The binder covered a surface of the thioredoxin domain of peroxiredoxin 1 from Picrophilus torridus, made up of one helix and its neighboring loops and helices. The starting design, an 86-residue minibinder, met this surface mainly with its β-strands.

Target sequence: PLIGEKFPEMEVVTNLGNIKLPDDFKGKWFVLFSHPGDFTPVCTTEFFSFAKHHDDFKKLNTELIGLSVDSKISHIEWINWIKQNLKIDIKFPIIADPMGHVATKLGMIQAQSATQTVRAVFIVDDRSTIRAILYYPMETGRNISEILRLIKSLQM

Starting binder sequence: MLEVVLLRNDEIRVYYVDVEDDSEESVRRALRRLLKRVLGKDFSEEDLNKIEIDMSHISNGKYRPISRSFNYDDDDDLPLFGFIRR

In silico complex, binder last:
Amino acid sequence: PLIGEKFPEMEVVTNLGNIKLPDDFKGKWFVLFSHPGDFTPVCTTEFFSFAKHHDDFKKLNTELIGLSVDSKISHIEWINWIKQNLKIDIKFPIIADPMGHVATKLGMIQAQSATQTVRAVFIVDDRSTIRAILYYPMETGRNISEILRLIKSLQM
Amino acid sequence: MLEVVLLRNDEIRVYYVDVEDDSEESVRRALRRLLKRVLGKDFSEEDLNKIEIDMSHISNGKYRPISRSFNYDDDDDLPLFGFIRR
Repeated sequence: PLIGEKFPEMEVVTNLGNIKLPDDFKGKWFVLFSHPGDFTPVCTTEFFSFAKHHDDFKKLNTELIGLSVDSKISHIEWINWIKQNLKIDIKFPIIADPMGHVATKLGMIQAQSATQTVRAVFIVDDRSTIRAILYYPMETGRNISEILRLIKSLQM
Repeated sequence: MLEVVLLRNDEIRVYYVDVEDDSEESVRRALRRLLKRVLGKDFSEEDLNKIEIDMSHISNGKYRPISRSFNYDDDDDLPLFGFIRR
């Protein structure tokens, strides 16, 4: 999908229950962000950073949703590990996409590998319109302050 | 080879440094060299001494965490993950 389009309708499984996108977030902004894999160093550091800033997103009427090909059980165990070892609670849902259907529908599959999700960020406004899309290669992490800055700019 | 992931000022950077062996001493020497290079004037031995080295195994078998920072000060955030990459 492209900037300016409605976020495509889908029902997804998360570690916190099933969600219908975009309808369950109507009236709120949301940031859907994908990661290559649970329990990896860059992804773990990114989730730490998103969690550290979770209240900042809430102040902007914005919800967070993660996405990867890992299973629901993997997500649950990873969040427990982060809580125990990094002392931070991940309270936003993470979509379990083991068949890659969500990632494919959103165009997140790398040309070289059909099974790996790129690092992507979809910023969706309170009318379910895609306002920004950011793509990152696997070798770099995302700057959460930049995502916050962008949302603030778009809401002005 | 040591893979170090540094979160600083909300920026995540990945570095690769050589270590002589898996001993804590060799890892700490490699971290000192890296942090002096990356932080420059901001480097402090105090920050290096705060780093806990944990040889725990991460479940996918590919990574072993060897370093963590737990400093969560609002404006002085230096989480560090060091992993031996096999």

All structures and binding effects described here were computed with a model rather than measured.

At the outset, binder V5, L7 and I12 lay along the target helix running through P41, T45 and S49, while binder D10 hydrogen-bonded to target H53 and S145. Binder Y63 and F83 contacted target P41, binder P79 met target F48, and binder F81 touched target T44, T45 and L86. Each design was compared with the parent sequence, the best found up to that point. Edits always refer to the binder.

## Design 1: P79V

After P79V, the binder was predicted to hold the target more tightly than the parent sequence did. Both residues at this strand 6 position packed against target F48, but valine suits a β-strand better than proline and restores a backbone NH, which may explain the gain. The binder also shifted, adding contacts with target F39, P41 and N85 while binder V5 lost target V42. P79V was carried forward.

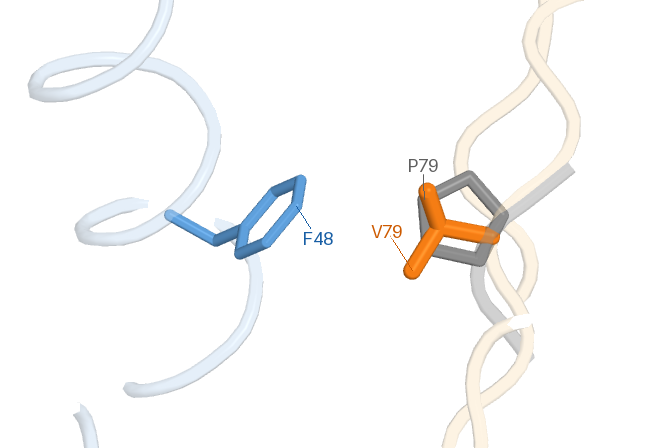
P79V beside target F48, with the old side chain in gray, the new one in orange and the target in blue. Each close-up shows one of several predicted models, with close polar atoms joined by dashes; a bond that most other predictions lack is treated as absent in the text.

## Design 2: V5M+F83Y

Once V5M+F83Y was in the sequence, predicted affinity was far lower. Binder V5, on strand 1, had rested on target P41 and T45, and binder F83, on strand 6, on target P41. The variant had no reliable bound pose. Two larger side chains may have crowded the target proline, although neither was tested alone. Both were dropped.

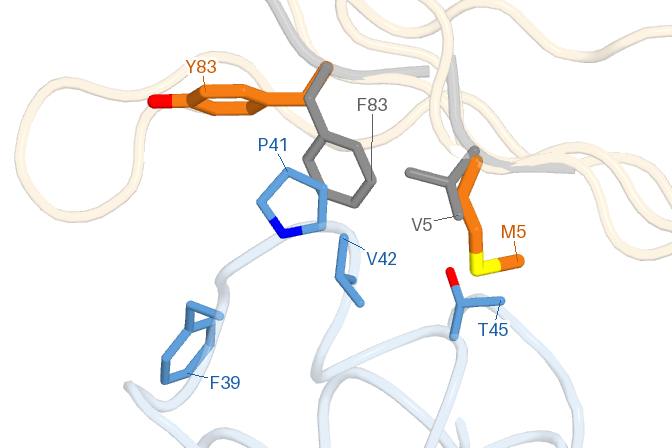
V5M+F83Y laid onto the earlier design's pose, with target F39, P41, V42 and T45.

## Design 3: S67A+S69K

Computed affinity following S67A+S69K turned out higher. On strand 5, binder S67 had grazed target N85 and L86, whereas alanine packed against target W81. Binder S69 had lacked a stable contact, and lysine just reached target F48 and L86. A methyl group plausibly suits tryptophan better than a hydroxyl does, but the credit could not be divided. The pose also moved, bringing binder V5 and V14 onto target V42 and V14 onto target E139, while some other contacts lapsed. Both edits were kept.

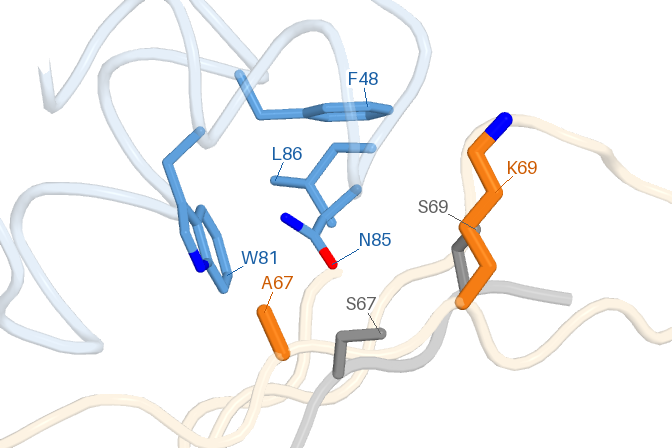
S67A+S69K with target F48, W81, N85 and L86.

## Design 4: F83R

The modelled effect of F83R on binding was detrimental. By now binder F83 had no lasting contact with the target, and arginine made none either. Binder V14 lost its packing against target V42, suggesting an indirect effect. The parent sequence stood.

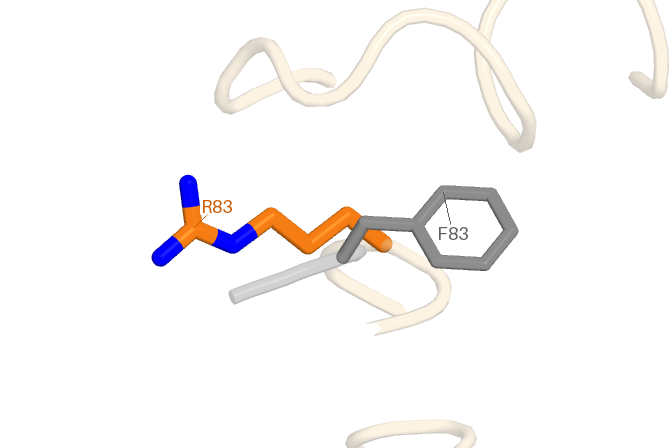
F83R, with no target residue close enough to draw.

## Design 5: Y16W+A67R

Per the model, Y16W+A67R probably lowered affinity sharply. Binder Y16, on strand 2, had lain against target E139, and binder A67 against target W81. With both enlarged, the model could not place the binder with confidence. Arginine may have been too bulky beside the target tryptophan, but Y16W could equally have been responsible. Neither was kept.

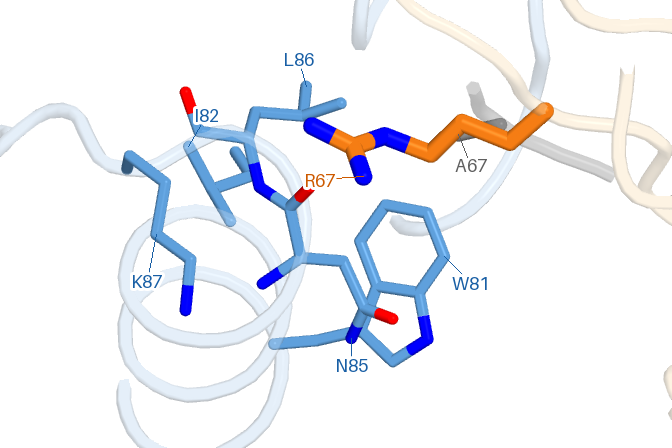
A67R laid onto the earlier design's pose, with target W81, I82, N85, L86 and K87.

## Design 6: E3H+Y63F

After E3H+Y63F, the predicted grip on the target was looser than that of the parent sequence. Histidine on strand 1 lost the marginal contact of binder E3 with target P41 and V42. On strand 4, phenylalanine packed on target T40 and P41 as tyrosine had. The binder moved, trading contacts with target F39, V42 and E139 for others with T45, F48 and S145. This exchange did not clearly explain the decline, and the pair was discarded.

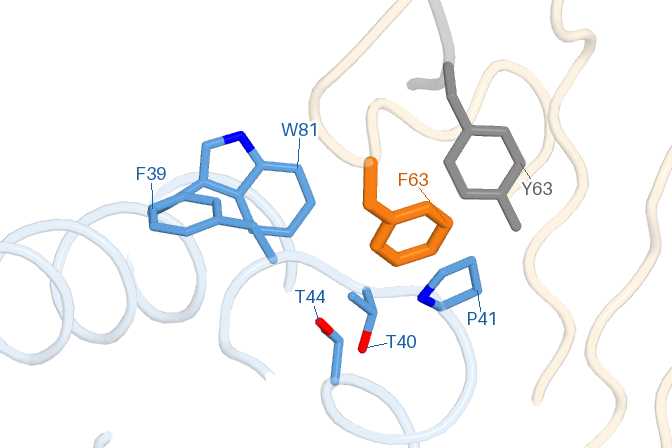
Y63F, with the old binder laid onto the new pose, beside target F39, T40, P41, T44 and W81.

## Design 7: R64H+L78I

With R64H+L78I in place, expected affinity was essentially unchanged. Loop position 64 remained peripheral, with histidine brushing target W81 as well as the F39 that arginine had grazed. On strand 6, binder L78 had contacted target T45, F48 and L86, while isoleucine retained only F48. The narrower contact had no evident net cost, but the parent sequence was retained.

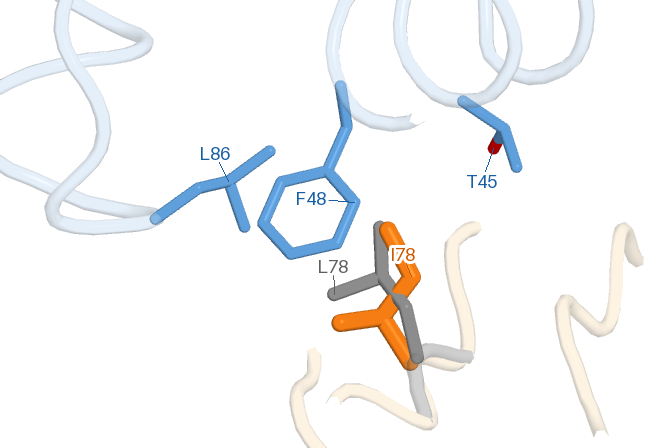
L78I with target T45, F48 and L86.

## Design 8: N71D

Predicted affinity following N71D stayed about the same. Neither residue at this strand 5 position engaged the target steadily, so the added charge presumably mattered little. Binder A67 switched from target W81 to L86, and binder R64 and P65 gained contacts with target F39 and T44, respectively. The edit was not adopted.

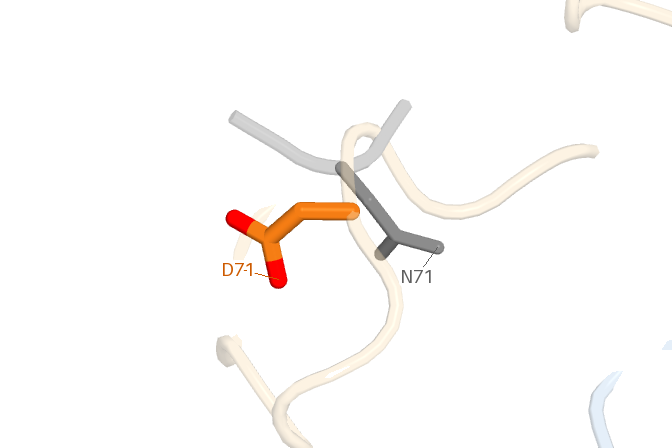
N71D, with no target residue near enough to show.

## Design 9: E3M+D10E

The computed effect of E3M+D10E on binding was neutral. Methionine packed against target P41, which binder E3 had only skimmed. In the loop after strand 1, binder D10 had formed a salt bridge with target K52, and the longer glutamate instead hydrogen-bonded to target H53 and S145. This polar patch apparently offered a carboxylate alternative partners. Neither edit was carried forward.

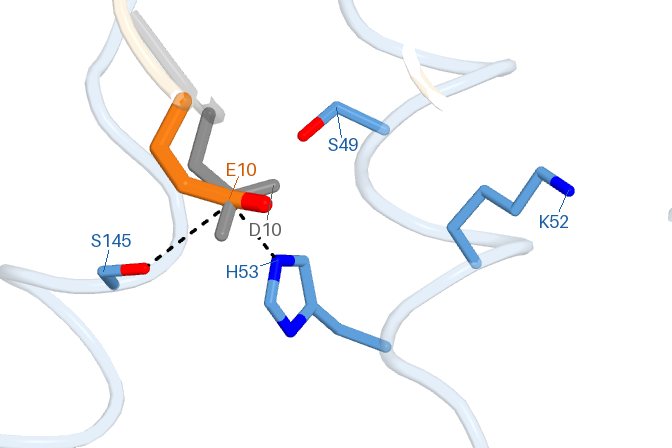
D10E with target S49, K52, H53 and S145.

## Design 10: M55R+A67P

According to the model, M55R+A67P probably left affinity unaltered. Loop position 55 had no persistent target contact with either residue. Proline at binder position 67 touched target W81 more lightly than alanine had, so a compact substitute seemed tolerable there. The parent sequence remained.

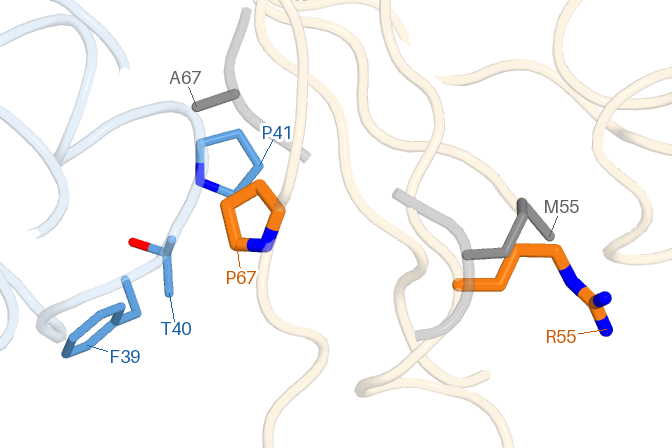
M55R+A67P, with the old binder laid onto the new pose, and target F39, T40 and P41.

## Design 11: F81V+F83R

After F81V+F83R, the binder was predicted to hold on far more tightly than the parent sequence. Binder F81, on strand 6, had by this stage only grazed target P41, whereas valine packed against target P41, T44 and T45. Arginine at binder position 83 now reached target P41 too. In the shifted pose, binder E3, A67 and V79 gained contacts with target P41, L86 and F48, respectively, while binder V14 and Y63 lost contacts.

Because F83R alone had been unfavorable, the gain depended on F81V. Removing the bulky ring plausibly let the strand settle against the target helix. F81V was not tested alone, so whether arginine helped in this setting remained open. Both edits were kept.

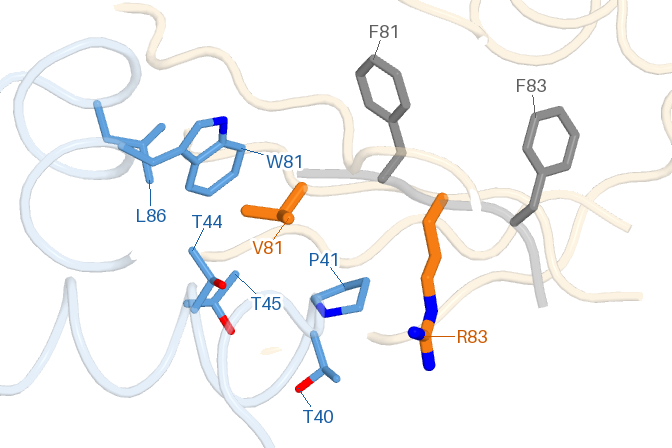
F81V+F83R, with the old binder laid onto the new pose, beside target T40, P41, T44, T45, W81 and L86.

## Design 12: P65F+R68V

Once P65F+R68V was introduced, modelled affinity was much lower. Binder P65, in a loop, had packed on target F39 and W81, and phenylalanine added target T40 and P41. On strand 5, valine kept the faint contact of binder R68 with target L86 but not with N85. Binder V81 lost target T45, so the new ring may have propped the sheet away from the helix, although R68V could also have contributed. Both edits were dropped.

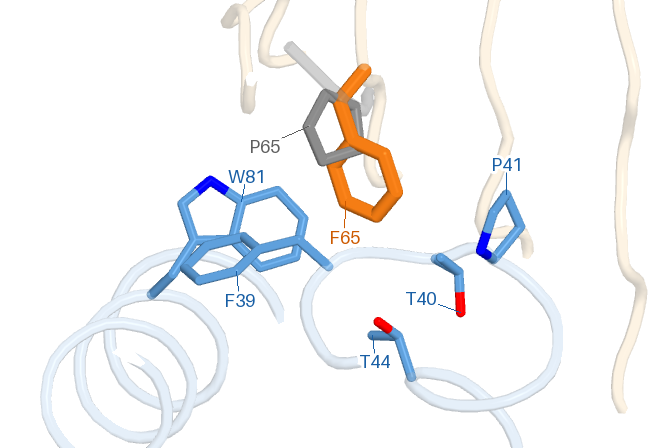
P65F with target F39, T40, P41, T44 and W81.

## Design 13: V5A

Predicted affinity following V5A came out higher. Alanine retained the contacts of binder V5 with target P41, V42 and T45, and binder V14 regained target V42. A smaller side chain probably allowed a closer approach, consistent with the poor result of the earlier pair containing V5M. V5A joined the parent sequence.

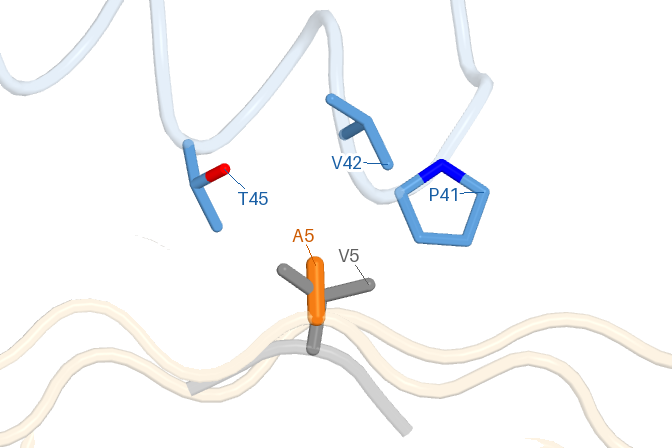
V5A with target P41, V42 and T45.

## Design 14: V38A

The effect of V38A on binding was computed to be neutral. This position lay in the binder's first helix, where neither side chain made a steady target contact. The edit was not retained.

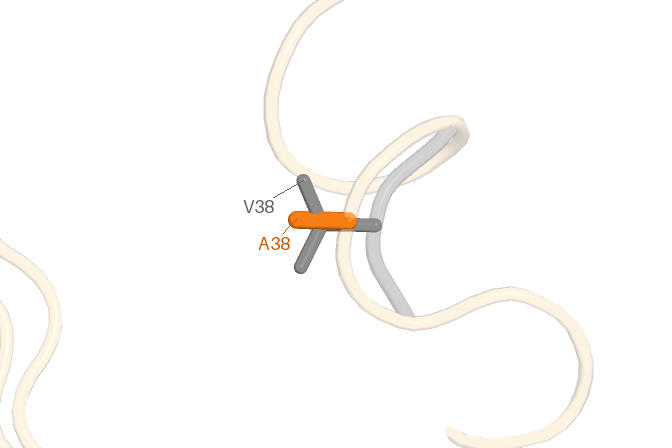
V38A, with no target residue within drawing range.

## Design 15: L7D+P65L

Per the model, L7D+P65L probably reduced affinity greatly. Binder L7, on strand 1, had packed against target T45, F48 and S49, and binder P65 against target F39 and W81. No dependable pose emerged for the variant. Burying aspartate beside a phenylalanine would be costly, and leucine may have disturbed the loop, but the two effects were not separated. The pair was discarded.

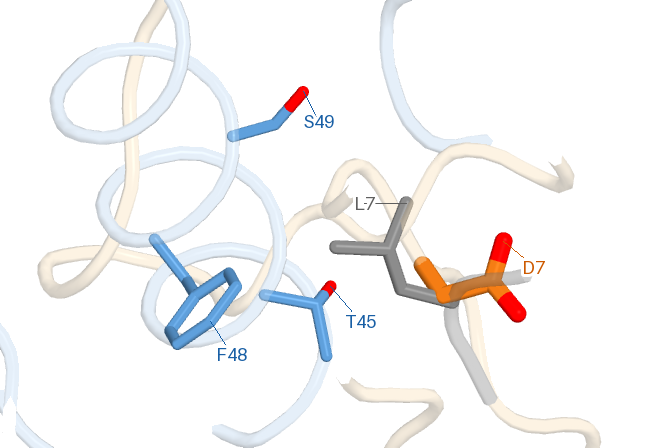
L7D laid onto the earlier design's pose, with target T45, F48 and S49.

## Design 16: D18E

After D18E, the binder was expected to hold the target about as tightly as the parent sequence did. This loop edit preserved the charge at a position without stable target contact. Binder I58 gained a contact with target F39, to no apparent benefit, and the edit was left out.

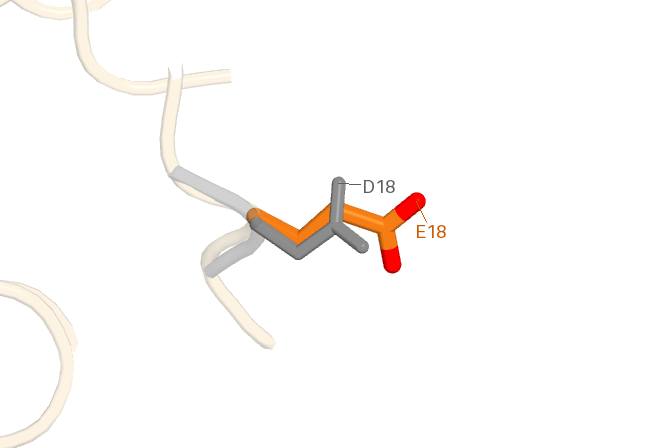
D18E, with no target residue close enough to appear.

## Design 17: K62P+D73E

With K62P+D73E in the sequence, predicted affinity was lower. Neither position, on strands 4 and 5 respectively, touched the target consistently before or after, so contacts did not explain the result. Proline may have distorted its strand. Neither edit was kept.

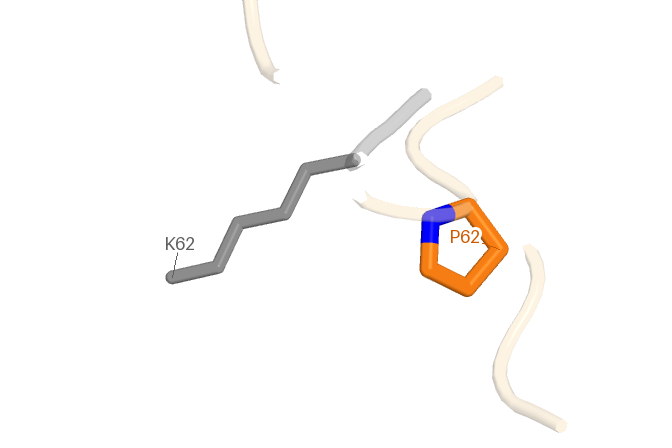
K62P, with the old binder laid onto the new pose and no target residue near enough to draw.

## The final design

The best sequence was design 13, which combined V5A+S67A+S69K+P79V+F81V+F83R. It had a confidently modelled interface and was predicted to bind far better than the starting design.

Final binder sequence: MLEVALLRNDEIRVYYVDVEDDSEESVRRALRRLLKRVLGKDFSEEDLNKIEIDMSHISNGKYRPIARKFNYDDDDDLVLVGRIRR

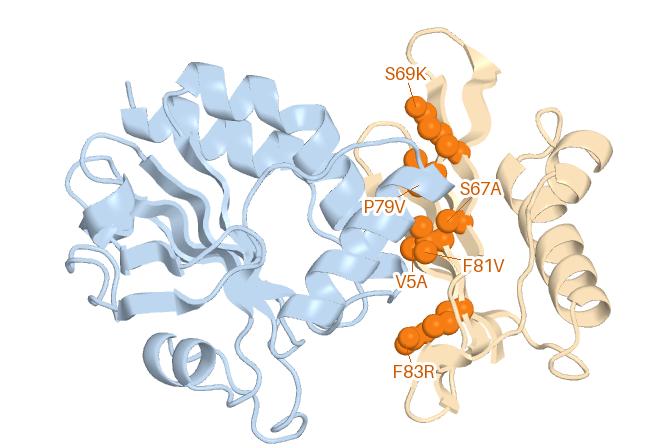
The final complex, with the target in pale blue, the binder in pale orange and side chains that differ from the start as orange spheres.

The predictions favored small nonpolar side chains against the target helix: binder A5 on target P41, V42 and T45, and binder V81 on target P41, T44 and T45. Binder L7, I12 and V14 extended this nonpolar cover, while binder E3 and R83 flanked target P41. Binder V79, a strand-forming residue, covered target F48 and L86, with binder K69 also on F48. Compact residues appeared to suit target W81, which met binder P65 and A67. At the polar edge, an acidic residue at binder position 10 could hydrogen-bond to target H53 and S145.

The predictions argued against added bulk at binder positions 5, 65 and 67, charge at 7 and proline at 62, although each was tested only alongside another edit. They also disfavored arginine at binder position 83 while phenylalanine remained at 81. Overall, they favored a closely seated sheet over larger side chains reaching for extra contacts.